The starting design is a nanobody, a single antibody domain with three binding loops (CDR1 to CDR3), and it has no reliably modelled position on its target, a DUF1858 domain-containing protein from Bacillota. All structures and effects on binding here are computed rather than measured, and may be mistaken.

Target sequence: MEMLKIMDLSRESMISDILEDFPEAMPKFQELGMHCLGCALATAESLEQACAAHGVDPDEFLVELKAYLMAL

Starting nanobody: QVQLVESGGGLVQAGDSLRLSCAASGRTSNLYFAGWFRQAPGKERERVASIFYRDGRIDYADSVKGRFTISRDNAKRTLYLQMNTLKPEDTAVYYCAALFLNGDTYWGQGTQVTVSS

The two are predicted to dock like this:
Amino acid sequence: MEMLKIMDLSRESMISDILEDFPEAMPKFQELGMHCLGCALATAESLEQACAAHGVDPDEFLVELKAYLMAL
Amino acid sequence: QVQLVESGGGLVQAGDSLRLSCAASGRTSNLYFAGWFRQAPGKERERVASIFYRDGRIDYADSVKGRFTISRDNAKRTLYLQMNTLKPEDTAVYYCAALFLNGDTYWGQGTQVTVSS
């Protein structure tokens, strides 16, 4: 796990880039409500856009995502 | 704004115990997660033990369960790792890390632990 890449995650990070770097993050995006997990790699959405689309606070989701990845 | 400083590392023999400390300075309110990580030569950094501050959940790597104990002292702003029954495989640089509710992440400079047989 590249810990420096985790530090660089932000609200503007593209979901496809996140999942390419951290496939282990897939369960966290499932919690967000993404229905097509294979399609998550093709999405053109940022973390902020996806959180807004699902009614989730992007700052809360970001901190939970970072903690999840750091704890693997 | 936050500085993390590890201490307590050293050279010990297999079977010995060590206690690592991670002292935080600066503003430390709104802590979400903290933990200990280690990196052996030629290996990737791995999680050893962690605490989630919202619900108090503690997680350990399988390789250290039953031997290591993470704890904290909020009054002293210090995170601890008690390492018992040390093995040569525990040889690594140990880092503490903290994640705040705003997403800010901080790492210490690390402390060397060397376990000889």

Residues are numbered sequentially along each chain, not by an antibody scheme. Each round makes substitutions in the incumbent, the best nanobody so far.

## Round 1: Tyr32

The predicted effect of Tyr32 to Asp, in CDR1, is a decrease in binding. A small acid replaces an aromatic ring, but neither version docks convincingly, so no contact explains the loss.

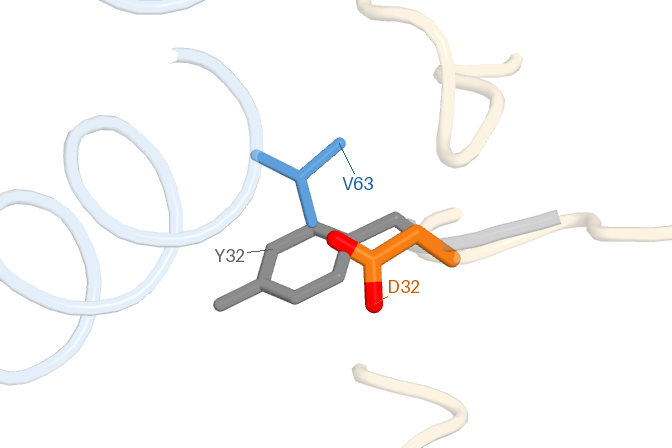
Tyr32 to Asp near target Val63, with the old binder laid onto the new pose; in the close-ups, old side chains are gray, new ones orange and target residues blue. The close-ups each come from a single predicted structure, whose polar contacts are dashed; some don't hold up in repeat predictions, and the text doesn't count them.

## Round 2: Phe33, Leu99 and Gly103

Under Phe33 to Ile in CDR1, with Leu99 to Val and Gly103 to Gln in CDR3, predicted affinity goes down. The placement remains uncertain, and the three effects cannot be separated.

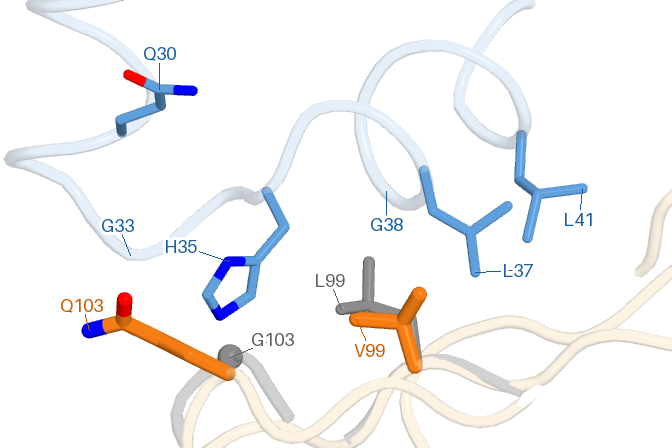
Gly103 to Gln and Leu99 to Val near target His35, Leu37 and Leu41, with the old binder laid onto the new pose.

## Round 3: Thr105

The Thr105 to Phe variant is expected to be less able to bind. It trades a CDR3 hydroxyl for a bulky ring, again without a dependable pose to interpret. The starting design remains the incumbent.

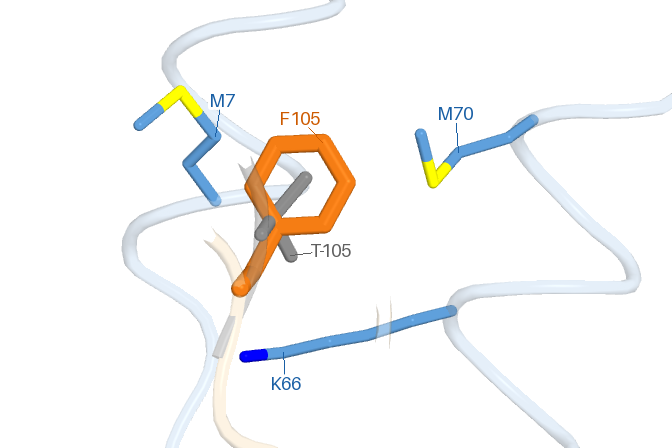
Thr105 to Phe, with target Met7, Lys66 and Met70.

## Round 4: Leu99

Introducing Leu99 to Ile greatly raises predicted affinity. A well-defined complex now appears, with Ile99 against Lys66, Ala67 and Met70 on a target helix. The two side chains are equally large and hydrophobic, but isoleucine branches closer to the backbone, which may suit this surface or steady CDR3. The variant becomes the incumbent.

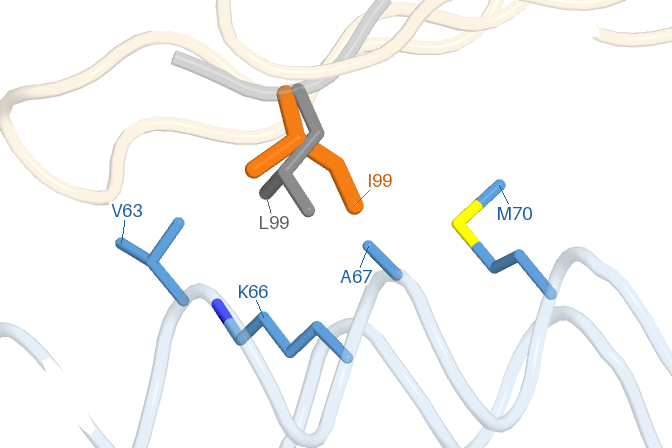
Leu99 to Ile, with target Val63, Lys66, Ala67 and Met70.

## Round 5: Phe33 and Ser50

Versus the incumbent, Phe33 to Trp with Ser50 to Gly is predicted to bind far worse. Before the change, Phe33 covers target Ala67, Met70 and Ala71, while Ser50 in CDR2 only grazes Ala71. Afterwards the pose is unreliable. Tryptophan may be too large here, though glycine could also loosen CDR2.

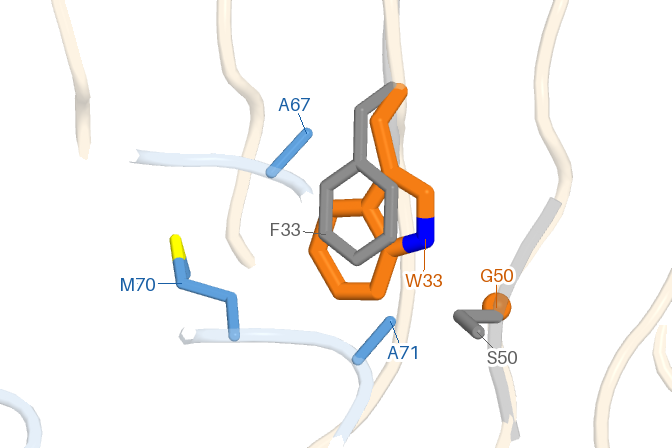
Phe33 to Trp and Ser50 to Gly near target Ala67, Met70 and Ala71, with the variant laid onto the earlier pose.

## Round 6: Phe52 and Ile99

Phe52 to Leu with Ile99 to Leu is strongly unfavorable for predicted binding. The pair removes a CDR2 ring lying over target Ala67 and Ala71 and reverses round 4, and the defined pose disappears. The reversal could suffice, so the value of Phe52 stays unresolved.

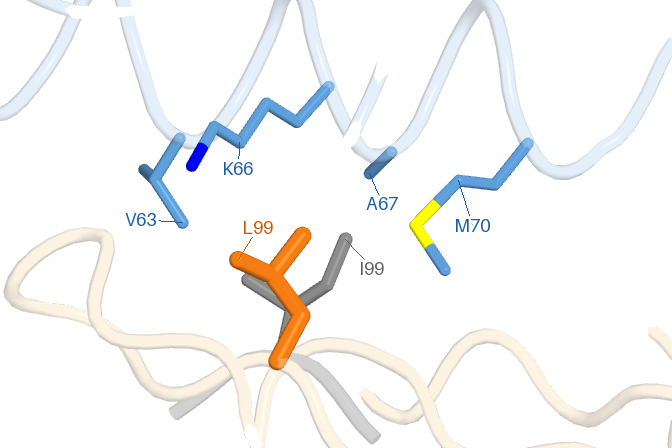
Ile99 to Leu, with target Val63, Lys66, Ala67 and Met70.

## Round 7: Arg54

For Arg54 to Leu, in CDR2, the computed change in binding is a decrease. Arginine brushes target Glu64, whereas leucine makes no lasting contact. Losing a positive charge near that acid may outweigh a new contact between binder Thr105 and target Met7.

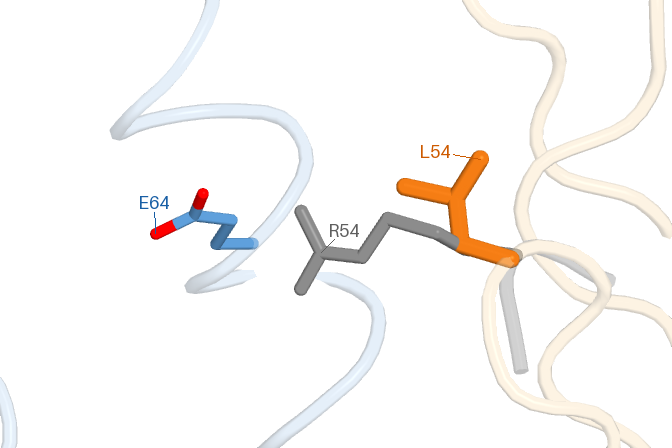
Arg54 to Leu, with target Glu64.

## Round 8: Gly103 and Thr105

Under Gly103 to Ala and Thr105 to Ser, modelled affinity goes up. Gly103 only skims target Val63 and Lys66, but Ala103 rests against Leu62 and hydrogen-bonds to Lys66 through its backbone. Ser105 keeps threonine's hydrogen bond to Lys66 and also meets Met7.

Binder Ile99 gains target Met7 and Val63 while giving up Met70, and binder Phe33 loses Ala71. The loop seems to settle more snugly, although neither substitution can be credited alone. Both are carried forward.

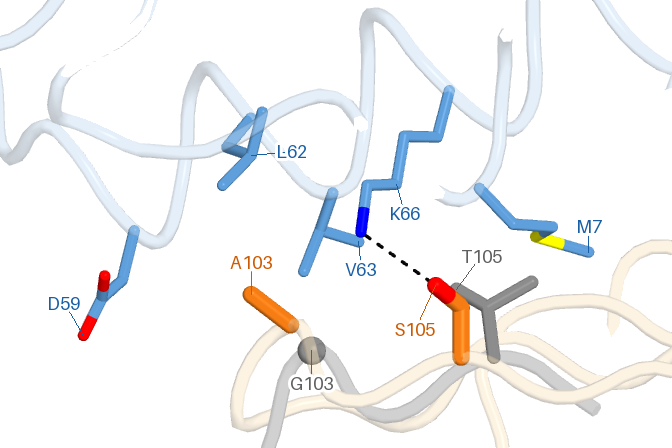
Gly103 to Ala and Thr105 to Ser, with target Met7, Asp59, Leu62, Val63 and Lys66.

## Round 9: Arg54, Arg57 and Leu101

The variant combining Arg54 to Lys, Arg57 to Leu and Leu101 to Gly is expected to be about as able to bind. The arginines' faint contacts with target Glu64 and Ala71 vanish, Gly101 grazes Val63 as leucine does, and binder Ile99 loses Val63. These positions appear peripheral, and lysine preserves the charge removed in round 7. The incumbent stands.

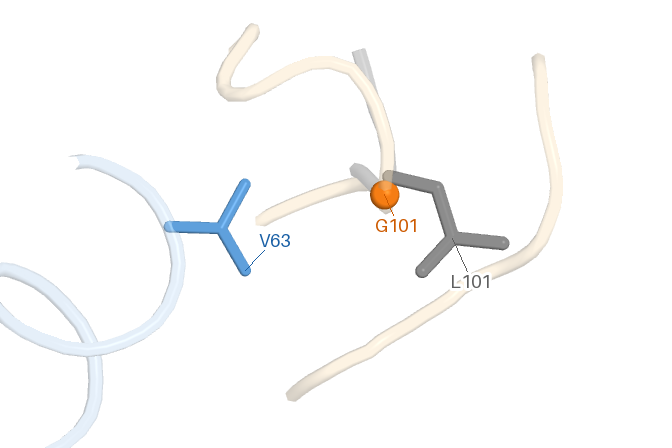
Leu101 to Gly, with target Val63.

## Round 10: Phe33, Ala103 and Tyr106

Introducing Phe33 to Trp, Ala103 to Tyr and Tyr106 to Val sharply lowers predicted affinity. No trustworthy pose remains. Larger rings may crowd the sites where Phe33 meets target Ala67 and Met70 and where Ala103 meets Leu62 and Lys66. Tyr106 has only a marginal contact with target Met7 to lose.

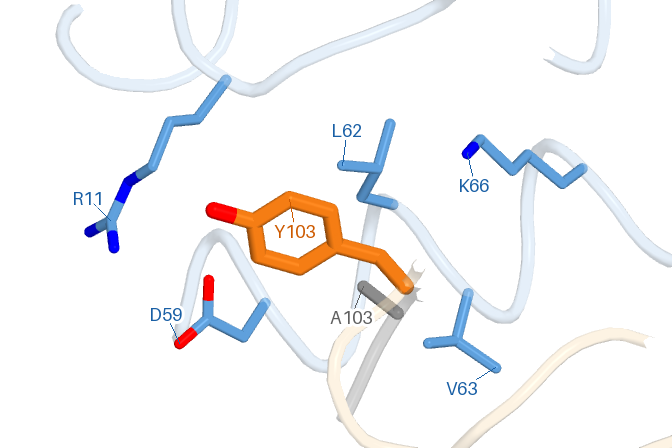
Ala103 to Tyr, with target Arg11, Asp59, Leu62, Val63 and Lys66.

## Round 11: Ser50, Ile99 and Tyr106

Against the incumbent, Ser50 to Thr, Ile99 to Arg and Tyr106 to Phe together bind far worse in the prediction, leaving no settled pose. Ser50 and Tyr106 have little or no contact with the target, so suspicion falls on Arg99. It puts a positive charge where isoleucine nestles among target Met7, Val63, Ala67 and the likewise positive Lys66.

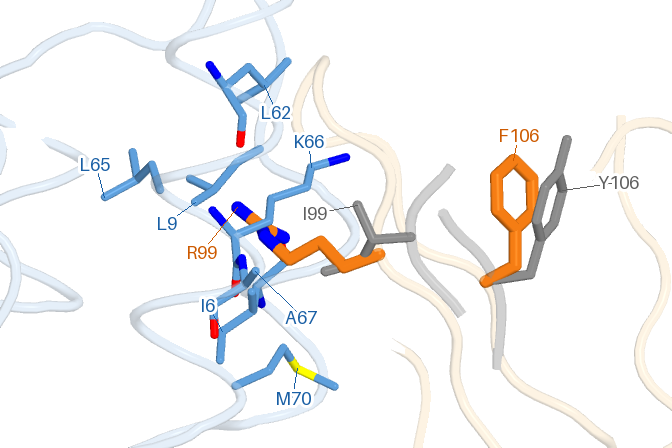
Ile99 to Arg and Tyr106 to Phe near target Leu62, Lys66, Ala67 and Met70, with the variant laid onto the earlier pose.

## Round 12: Ile99 and Tyr106

Ile99 to Leu with Tyr106 to Ile is highly unfavorable for modelled binding. Leu99 retains target Val63, Lys66 and Ala67 but misses Met7, which position 106 still only brushes. Binder Ala103 gains Val63, but Arg45 and Trp107 lose target Leu4, Phe52 loses Ala71, and Glu44 nears the like-charged target Glu2. As in round 4, the branching at position 99 may influence how the whole nanobody sits.

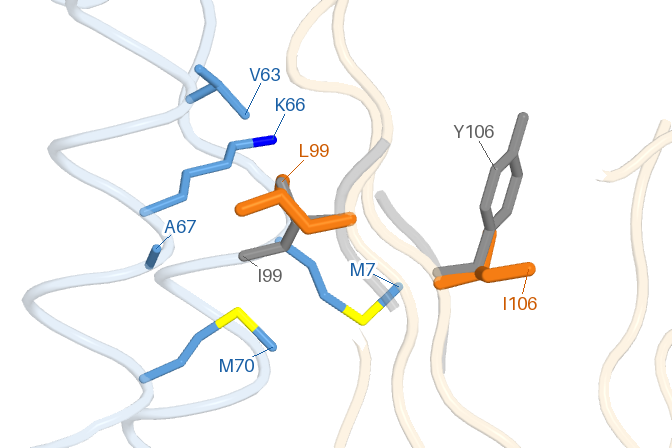
Ile99 to Leu and Tyr106 to Ile, with target Met7, Val63, Lys66, Ala67 and Met70.

## Round 13: Tyr32 and Phe100

The predicted result of Tyr32 to Arg with Phe100 to Gly is a large decrease in binding. Tyrosine spans target Val63 and Ala67, while arginine keeps only Val63. Position 100 grazes Val63 either way, though glycine may make CDR3 more flexible. Binder Arg45 and Phe52 also lose target Leu4 and Ala71, respectively.

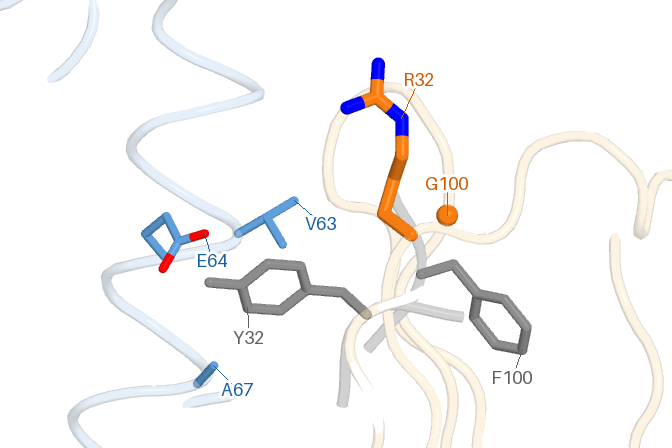
Tyr32 to Arg and Phe100 to Gly, with target Val63, Glu64 and Ala67.

## Round 14: Ala34

Under Ala34 to Ser, computed affinity holds roughly steady. Neither small side chain at this CDR1 position maintains contact with the target, and the substitution is not kept.

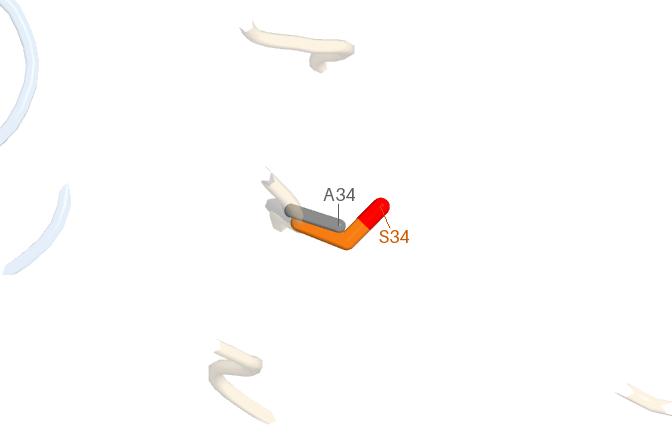
Ala34 to Ser, with no target residue close enough to be drawn.

## Round 15: Asp55, Asp59 and Phe100

The variant with Asp55 to Asn and Asp59 to Thr in CDR2, plus Phe100 to Leu, is expected to be better able to bind. The substituted residues touch little. Position 55 stays clear, Thr59 newly skims target Ala71, and Leu100 grazes Val63 as phenylalanine does.

Elsewhere, binder Arg47 gains a hydrogen bond to the backbone of target Leu72, and Ala103 takes up Val63 as Ile99 releases it. Binder Arg45 loses target Leu4, and Glu44 approaches target Glu2. Removing two negative charges may help against this acidic target, but no substitution is isolated. All three enter the incumbent.

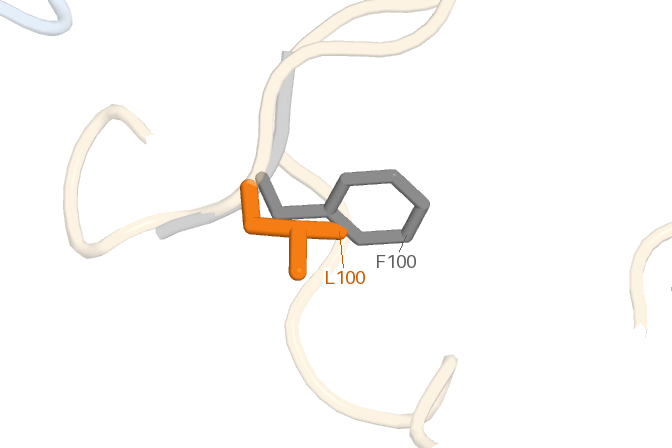
Phe100 to Leu, with no target residue close enough to be drawn.

## Round 16: Tyr32

Introducing Tyr32 to Arg by itself lowers predicted affinity. Tyrosine lies across target Val63, Glu64 and Ala67, and arginine retains only Val63. Binder Ile99 exchanges Ala67 for Val63, which Ala103 loses. Even a new salt bridge from binder Arg54 to target Glu64 does not compensate, suggesting that the ring's broad coverage matters more.

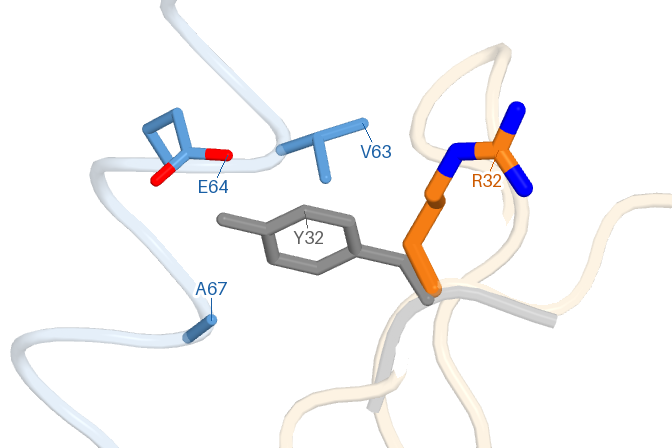
Tyr32 to Arg, with target Val63, Glu64 and Ala67.

## Round 17: Ala34 and Ala97

Versus the incumbent, Ala34 to Ser with Ala97 to Pro is predicted to bind about equally well. Position 34 again stays clear of the target. At the base of CDR3, alanine brushes target Met7 and proline also brushes Met70, apparently too lightly to matter. Neither is kept.

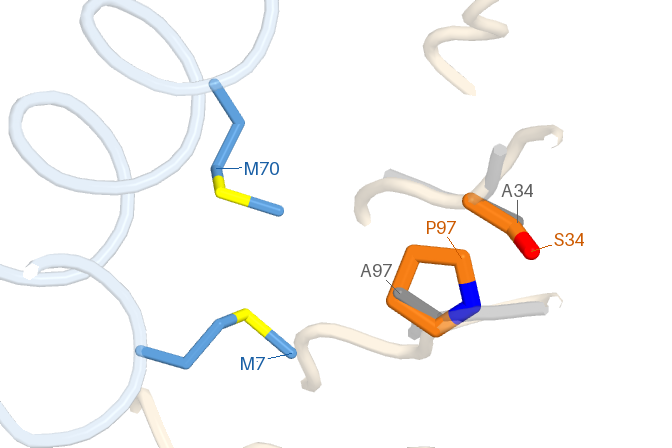
Ala97 to Pro and Ala34 to Ser, with target Met7 and Met70.

## What the target asks of a binder

The best design is that of round 15, which has a confidently modelled interface and is predicted to bind far better than the start. It carries Asp55 to Asn, Asp59 to Thr, Leu99 to Ile, Phe100 to Leu, Gly103 to Ala and Thr105 to Ser.

Final nanobody: QVQLVESGGGLVQAGDSLRLSCAASGRTSNLYFAGWFRQAPGKERERVASIFYRNGRITYADSVKGRFTISRDNAKRTLYLQMNTLKPEDTAVYYCAAILLNADSYWGQGTQVTVSS

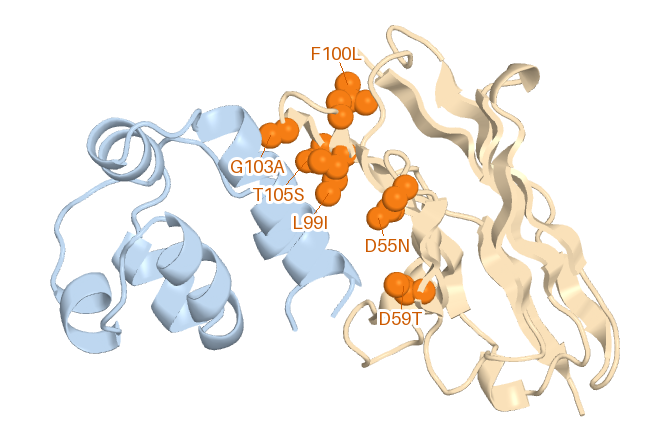
The whole final complex, with the target pale blue, the binder pale orange and side chains that differ from the start as orange spheres.

The predictions favor closely fitted hydrophobic cover for the target's two terminal helices. The best-supported choices are isoleucine at binder position 99, against target Met7, Lys66 and Ala67, and tyrosine at 32, across Val63, Glu64 and Ala67. Binder Phe33 and Phe52 add rings over target Ala67, extending to Met70 and Ala71 respectively. Small residues suit binder positions 103 and 105, where alanine's backbone and serine hydrogen-bond to target Lys66, and a positive charge seems useful at 54.

The nanobody's framework also contributes, although no round varies it. Phe37, Arg45 and Trp107 together cover target Met3, Leu4, Met7 and Met70. Binder Glu44 hydrogen-bonds to the backbone of target Met1, despite the nearby Glu2, and Arg47 to that of Ala71 and Leu72.

The predictions disfavor leucine at binder positions 54 and 99, aspartate or arginine at 32, and phenylalanine at 105. Tryptophan at 33, arginine at 99 and large side chains at 103 also look best avoided, though they appear only in combination with other substitutions.